The target is 3-oxoacyl-ACP synthase from Bacillus, possibly a single domain of it.

Target sequence: MIQEQTKIPRPILTQDAKERIENKLLISYLGEEEVLLTYYKDGYLYKNYITVADINPLNKTITCTDVVFHNQRMFKFGDVVEVE

Starting antibody Fv, numbered sequentially along each chain: VH: EVQLVESGGGLVQPGRSLRLSCAASGFTFSNHFMHWVRQVPGKGLEWVSGIFPDDYGTGYVKSVKGRFTISRDNAKNSLYLQMNSLRAEDTALYYCVKITLSLLGNDFDASWGQGTLVTVSS VL: DIQMTQSPSTLSASVGDRVTITCRASQSVKRKLAWYQQKPGKAPKFLIYKGSNLARGTPSRFSGSGDGTEFSLTISSLQPDDFATYYCLEFKLFDWTFGQGTKVEIK

Computed backbone of the complex, before any changes:
Amino acid sequence: MIQEQTKIPRPILTQDAKERIENKLLISYLGEEEVLLTYYKDGYLYKNYITVADINPLNKTITCTDVVFHNQRMFKFGDVVEVE
Amino acid sequence: EVQLVESGGGLVQPGRSLRLSCAASGFTFSNHFMHWVRQVPGKGLEWVSGIFPDDYGTGYVKSVKGRFTISRDNAKNSLYLQMNSLRAEDTALYYCVKITLSLLGNDFDASWGQGTLVTVSS
Amino acid sequence: DIQMTQSPSTLSASVGDRVTITCRASQSVKRKLAWYQQKPGKAPKFLIYKGSNLARGTPSRFSGSGDGTEFSLTISSLQPDDFATYYCLEFKLFDWTFGQGTKVEIK
Repeated sequence: MIQEQTKIPRPILTQDAKERIENKLLISYLGEEEVLLTYYKDGYLYKNYITVADINPLNKTITCTDVVFHNQRMFKFGDVVEVE
Repeated sequence: EVQLVESGGGLVQPGRSLRLSCAASGFTFSNHFMHWVRQVPGKGLEWVSGIFPDDYGTGYVKSVKGRFTISRDNAKNSLYLQMNSLRAEDTALYYCVKITLSLLGNDFDASWGQGTLVTVSS
Repeated sequence: DIQMTQSPSTLSASVGDRVTITCRASQSVKRKLAWYQQKPGKAPKFLIYKGSNLARGTPSRFSGSGDGTEFSLTISSLQPDDFATYYCLEFKLFDWTFGQGTKVEIK
């Protein structure tokens, strides 16, 4: 499936999936490891290779550096669907 | 409710071997990287070894490389440390440690076991 | 290799005192610095992460500051429960480096 034009609802994550995401984000942050981030935005899922540069628990955000373009982006943790 | 229970410590002579175990419960063990940290009684802490959740990789402090091997059995929720060629300076209380970050809970979570004592002396 | 140096090694204080402990890193750890508290016969307890963020259950009298190579832990009004040894730690995936510890004891 290359592109879907139909919006999807926000995915609901199991507790196990949340734990996996948290652990992989922590590994990327502490170890400077590249990970594939899947996030939800405006009805669609997107994927980017990133490294986690900072974590802000109070704002529930992560700041990531894109592996390809080297720009920094901020993501709400609630929009993260998968990290691999 | 995270519980980490170390076992396998004891008194041994230099050059001998011991195997430490850590039984884990209260979380999905297979999702987490794990560590061994040791402490000479009355003194400071030293990170010893770490292992990824999968068989991704391991790390060791220089003084134990080649002598110690960290491993895990995800089916048994268990972490191990095989300690060969033990030396007097390996005498310490050995802790099993789990570090997590709960982004939704605004918290780091750090869990340490009670430790298992290893004494290496003649 | 990074080294973490705490000062003082031992600190004598009375209940109610303001206490400050410092931690120096031999090279920048950015804000990846944690503090642990340990009492005799017990495992270390997580107090502060990212230099200044209180861990769950840490009393508000504890505060942390610093960035890069110099960090401090402050207890604004020392309580009987605070007599313990405090450790700083570079917080990274492997090869953790602890400070040597600062023992806070009753004067």

All structures and binding changes here are computed predictions, not measurements.

## Step 1: Heavy-chain 101

Heavy-chain L101V shortens a CDR-H3 leucine that packs against target Leu26, in a helix, and Ile55, in a strand. The substitution is predicted to compromise affinity, so the starting design remains the parent. Valine has no reliable pose, though reduced reach may matter in this parent.

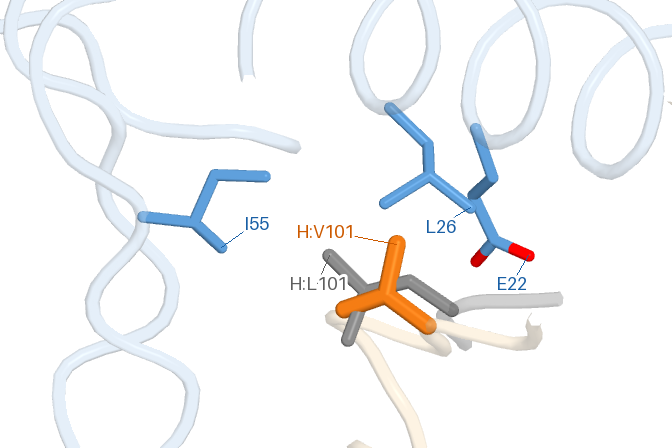
Heavy-chain L101V beside target Glu22, Leu26 and Ile55, with the old side chain gray, the new one orange and the target's residues blue. In every panel, a dashed line is a polar contact in that particular model; the text counts only contacts that most of the models share.

## Step 2: Heavy-chain 103

Heavy-chain L103Y replaces a CDR-H3 leucine that packs against target Phe77 and hydrogen-bonds through its backbone to target Glu22. The prediction flags a possible affinity loss, and the parent stays. The variant's pose is uncertain, leaving the cause unresolved.

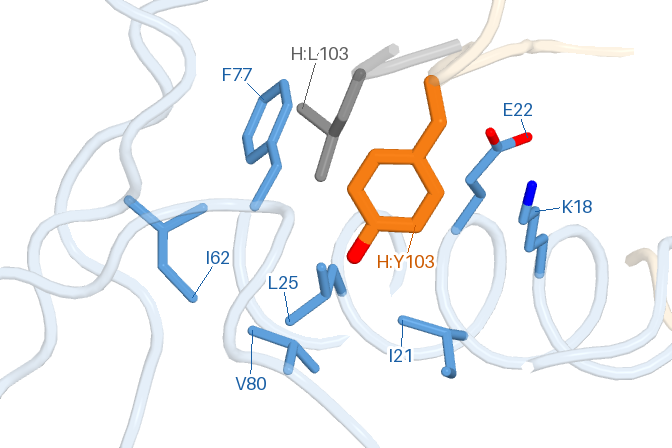
Heavy-chain L103Y near target Glu22, Ile62 and Phe77.

## Step 3: Heavy-chain 103

Heavy-chain L103F puts phenylalanine in place of the same leucine, against target Glu22 and Phe77. The computed verdict is a gain, and this becomes the parent.

Phe103 keeps those contacts, adds a backbone hydrogen bond to target Lys60, and packs against target Glu22, Ile55, Pro57, Lys60 and Ile62. Some light-chain contacts also shift. The ring appears to fill a largely nonpolar pocket, where tyrosine's hydroxyl may be too bulky or costly to bury.

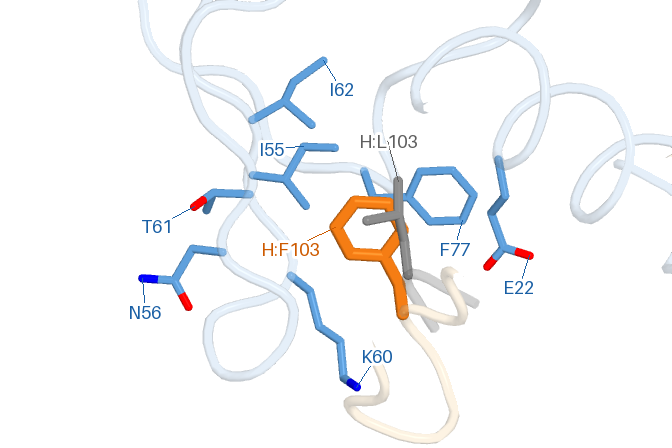
Heavy-chain L103F among target Glu22, Ile55, Lys60, Ile62 and Phe77.

## Step 4: Light-chain 93

Light-chain L93S replaces a CDR-L3 leucine that rests on target Ile27, Leu30 and Gly31 and shares a backbone hydrogen bond with that Leu30. The substitution lowers predicted affinity and is dropped. No dependable pose emerges, but a small polar residue would probably cover this hydrophobic helix surface poorly.

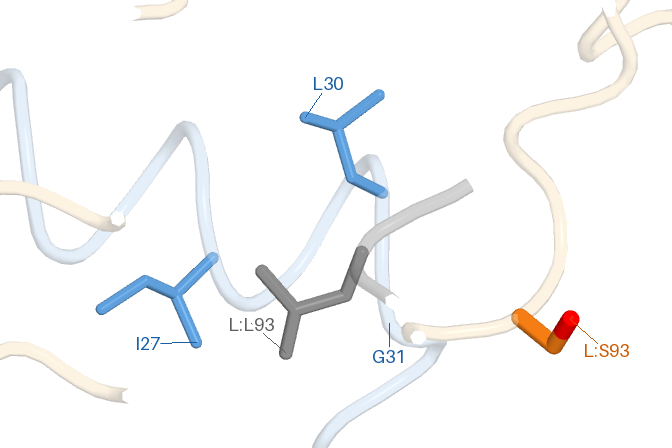
Light-chain L93S, overlaid on the parent's pose, with target Ile27, Leu30 and Gly31.

## Step 5: Heavy-chain 101

Heavy-chain L101Y puts an aromatic ring where leucine contacts target Leu26 and Ile55. The prediction flags a large affinity loss, so the parent stands. Tyrosine cannot be placed with confidence; it may crowd the space between the target's helix and strand.

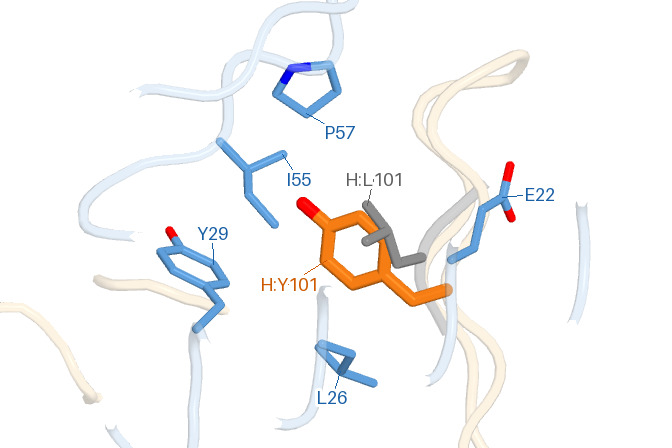
Heavy-chain L101Y near target Glu22, Leu26, Ile55 and Pro57.

## Step 6: Heavy-chain 104

Heavy-chain L104D changes a CDR-H3 leucine that, in this parent, only grazes target Glu22 and Lys60. The computed verdict is a gain, and the substitution is carried forward. Asp104 forms a salt bridge with target Lys18, likely replacing an underused hydrophobic group with a useful charge.

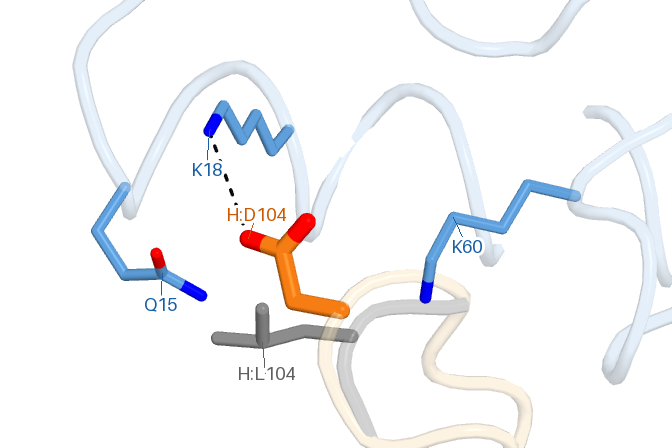
Heavy-chain L104D with target Gln15, Lys18 and Lys60.

## Step 7: Heavy-chain 100

Heavy-chain T100S removes a methyl group from a CDR-H3 residue with no consistent target contact. The substitution boosts predicted affinity and joins the parent.

Ser100 only brushes target Leu26. Elsewhere, gains include heavy-chain Pro53 against target Ile27 and heavy-chain Phe108 against target Pro57, while other contacts lapse. The loop may settle differently, but the contacts offer no clear explanation.

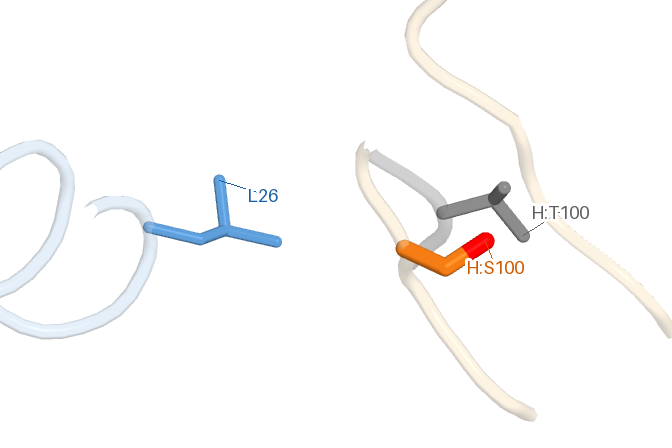
Heavy-chain T100S beside target Leu26.

## Step 8: Heavy-chain 101 and 102, light-chain 91

This step combines heavy-chain L101Y and S102H with light-chain F91I. In the parent, Leu101 packs against target Glu22, Leu26, Ile55 and Pro57, Ser102 skims target Glu22, and Phe91 in CDR-L3 contacts target Tyr29 and Leu30. The set is flagged for a possible affinity loss and is discarded.

Tyr101 retains only target Leu26 and Ile55, His102 remains marginal, and Ile91 loses target Tyr29. Reduced packing is a plausible cause, though the substitutions' separate shares are unknown.

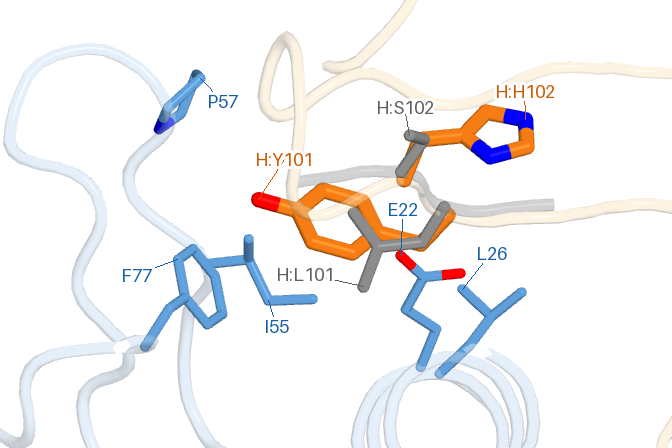
Heavy-chain L101Y and S102H near target Glu22, Leu26, Ile55 and Pro57.

## Step 9: Heavy-chain 108, light-chain 32 and 49

Heavy-chain F108L comes with light-chain K32Q and Y49S. Phe108 in CDR-H3 spans target Leu26, Tyr29, Ile55 and Pro57. Lys32 in CDR-L1 packs against target Tyr29 and hydrogen-bonds to its backbone, while framework Tyr49 grazes target Pro57. The computed verdict is a large loss, and the parent is kept.

Leu108 reaches only target Leu26, Gln32 bonds to the backbone of target Leu30 instead, and Ser49 brushes target Tyr29. Light-chain Lys50 also loses its hydrogen bond to target Ile55. Thinner packing around target Tyr29 and Ile55 may be responsible, but no substitution can be singled out.

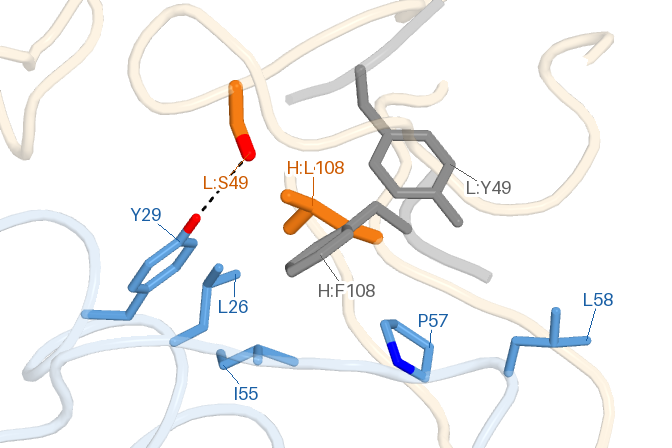
Heavy-chain F108L and light-chain Y49S near target Leu26, Tyr29, Ile55 and Pro57.

## Step 10: Heavy-chain 107

Heavy-chain D107V removes the charge from a CDR-H3 residue in faint contact with target Pro57. The substitution sharply compromises predicted affinity and is not retained.

Valine's contact is just as faint, while heavy-chain Leu101 loses target Pro57 and light-chain Phe91 loses target Tyr29. These changes hardly explain so large a drop; the aspartate may support the loop's shape.

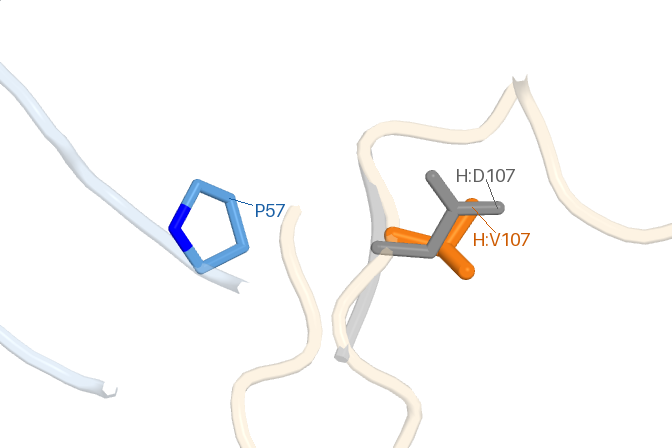
Heavy-chain D107V beside target Pro57.

## Step 11: Heavy-chain 101

Heavy-chain L101G removes the side chain lying against target Glu22, Leu26, Ile55 and Pro57. The prediction flags a large affinity loss, leaving the parent unchanged. The pose is unreliable, but glycine would plausibly leave a gap and loosen the loop.

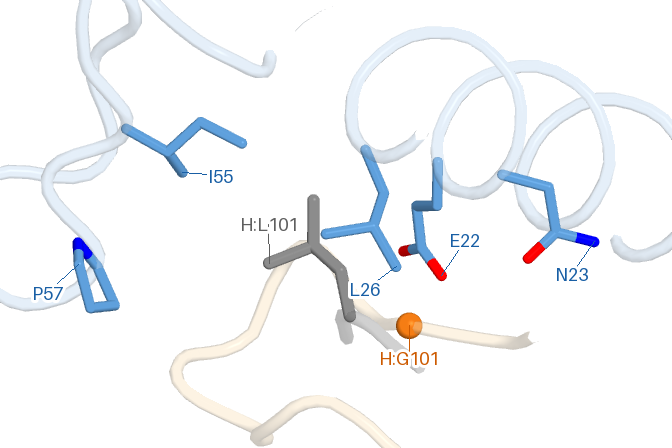
Heavy-chain L101G with target Glu22, Leu26, Ile55 and Pro57.

## Step 12: Heavy-chain 32

Heavy-chain H32Q replaces a CDR-H1 histidine that lightly touches target Glu19 and Asn23. The computed verdict is a large loss, and the histidine stays.

Glutamine makes the same light contacts, but heavy-chain Phe108 leaves target Ile55 and Pro57, and light-chain Phe91 leaves target Tyr29. This suggests an indirect role for histidine in positioning the loops.

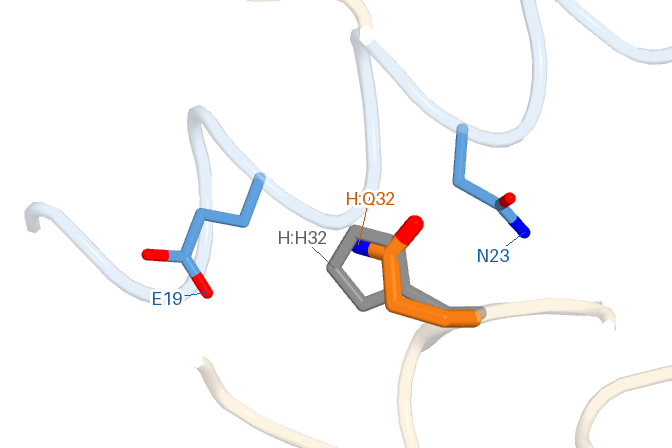
Heavy-chain H32Q beside target Glu19 and Asn23.

## Step 13: Heavy-chain 57

Heavy-chain G57R adds a long, positively charged side chain at a CDR-H2 position with no lasting target contact. The substitution raises predicted affinity, giving a new parent.

Arg57 forms a salt bridge with Glu33 in a target loop, and heavy-chain Phe52 now packs against that glutamate too. Engaging this acidic edge probably outweighs the lost contact between heavy-chain Phe33 and target Leu26.

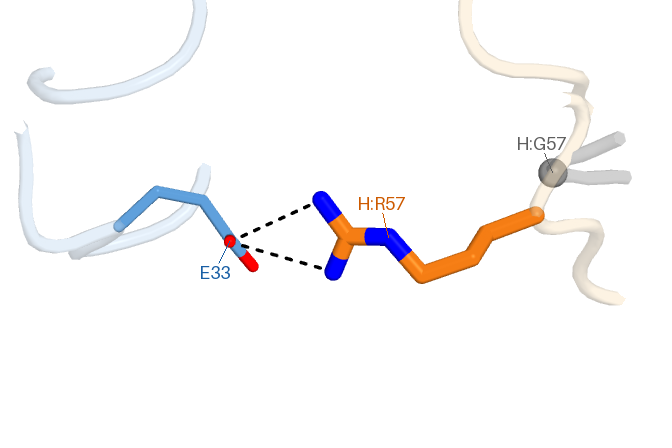
Heavy-chain G57R with target Glu33.

## Step 14: Light-chain 93

Light-chain L93S is tried on the current parent, where leucine still covers target Ile27, Leu30 and Gly31 and makes its backbone hydrogen bond. The prediction flags a large affinity loss, so leucine stays.

Ser93 only grazes target Leu30, and heavy-chain His32 loses a hydrogen bond to target Glu19. The lost packing supports the inference that position 93 needs a hydrophobic side chain.

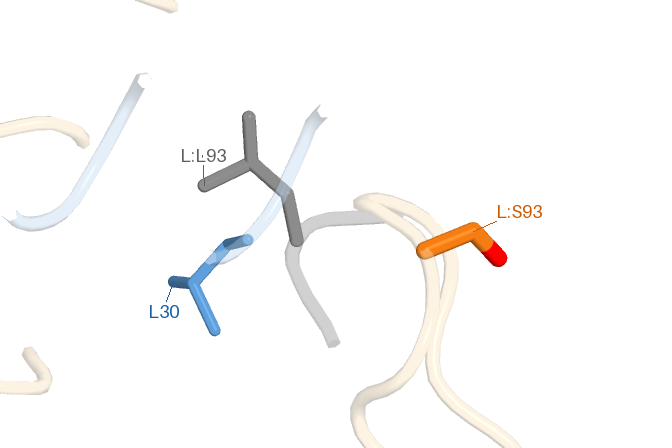
Light-chain L93S near target Leu30, with the parent overlaid on the variant's pose.

## Step 15: Heavy-chain 101 and 106, light-chain 92

Heavy-chain L101V and N106G are combined with light-chain K92R. Leu101 contacts target Glu22, Leu26, Ile55 and Pro57. Asn106 in CDR-H3 packs against target Leu58 and hydrogen-bonds to target Lys60, while Lys92 in CDR-L3 skims target Leu30. The computed verdict is a gain, and all three enter the parent.

Val101 keeps only target Glu22 and Pro57. Gly106 brushes target Pro57 and Leu58, Arg92 brushes target Leu30 and Glu32, and heavy-chain Phe103 regains target Ile62. With several contacts lost, the gain has no obvious explanation. L101V alone fared worse in step 1, so its effect may depend on context, or its partners may offset a cost.

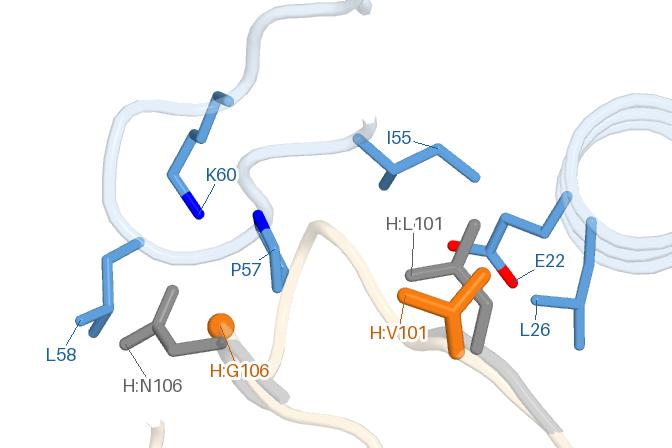
Heavy-chain L101V and N106G near target Glu22, Leu26, Pro57, Leu58 and Lys60.

## Step 16: Heavy-chain 103

Heavy-chain F103I replaces the ring lodged among target Glu22, Ile55, Pro57, Lys60, Ile62 and Phe77. The substitution compromises predicted affinity and is dropped. Isoleucine loses target Pro57 and Ile62 and the backbone hydrogen bond to target Lys60. Like leucine, it seems to underfill the pocket.

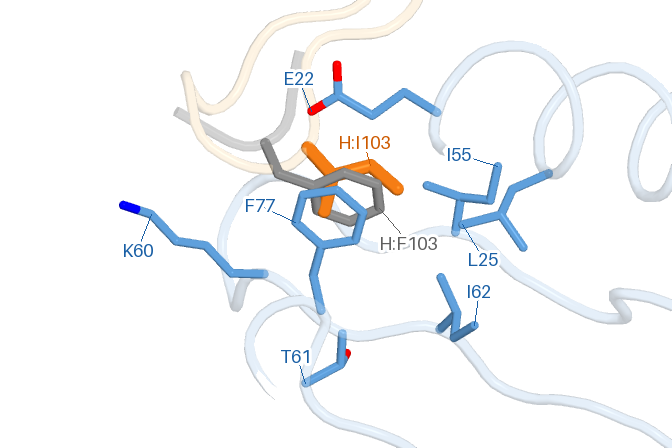
Heavy-chain F103I among target Glu22, Ile55, Lys60, Ile62 and Phe77.

## Step 17: Light-chain 93

Light-chain L93F enlarges the residue covering target Ile27, Leu30 and Gly31. The prediction flags a possible affinity loss, and the parent stands. Phenylalanine keeps these contacts and adds target Glu33, so the contacts do not explain the result. Leucine's shape may simply fit better.

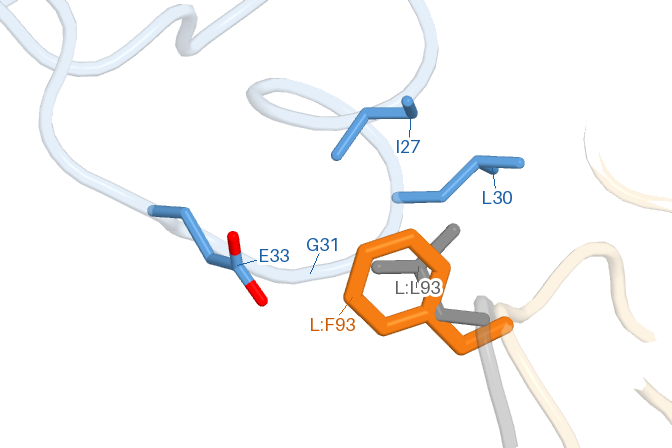
Light-chain L93F with target Ile27, Leu30, Gly31 and Glu33.

## Best design and design guidance

The best design comes from step 15 and carries heavy-chain G57R, T100S, L101V, L103F, L104D and N106G, plus light-chain K92R. It is predicted to bind far better than the starting design, with a confidently modelled interface.

Its sequence: VH: EVQLVESGGGLVQPGRSLRLSCAASGFTFSNHFMHWVRQVPGKGLEWVSGIFPDDYRTGYVKSVKGRFTISRDNAKNSLYLQMNSLRAEDTALYYCVKISVSFDGGDFDASWGQGTLVTVSS VL: DIQMTQSPSTLSASVGDRVTITCRASQSVKRKLAWYQQKPGKAPKFLIYKGSNLARGTPSRFSGSGDGTEFSLTISSLQPDDFATYYCLEFRLFDWTFGQGTKVEIK

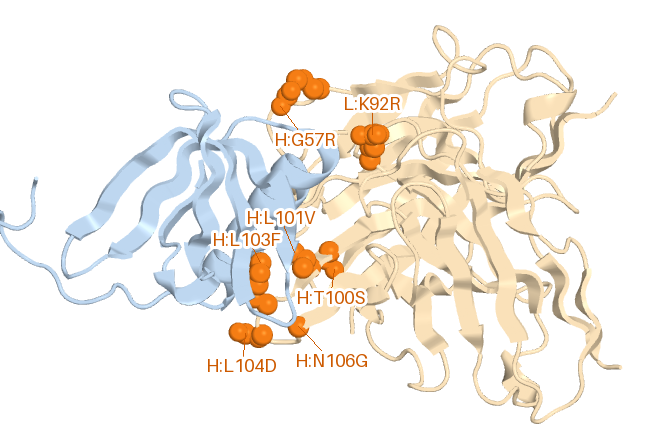
The whole final complex, with the target pale blue, the binder pale orange and side chains that differ from the start as orange spheres.

The predictions favor hydrophobic packing at the center. Heavy-chain 103 does best as phenylalanine, in the pocket around target Ile55, Ile62 and Phe77. Heavy-chain 101 suits a medium aliphatic residue, with valine succeeding only in combination. Light-chain 93 prefers leucine against target Ile27, Leu30 and Gly31. Heavy-chain Phe33, Phe52 and Phe108 and light-chain Phe91 add aromatic packing, though none is tested alone.

At the edges, the predictions favor complementary charges: heavy-chain Asp104 for target Lys18 and heavy-chain Arg57 for target Glu33. Light-chain Lys50 pairs with target Asp54 from the outset, and light-chain Lys32 holds target Tyr29.

The computed results argue against glycine or tyrosine at heavy-chain 101, tyrosine or isoleucine at heavy-chain 103, and serine or phenylalanine at light-chain 93. They also favor keeping heavy-chain His32 and Asp107, and serine over threonine at heavy-chain 100, since even residues with little direct contact can matter to this target.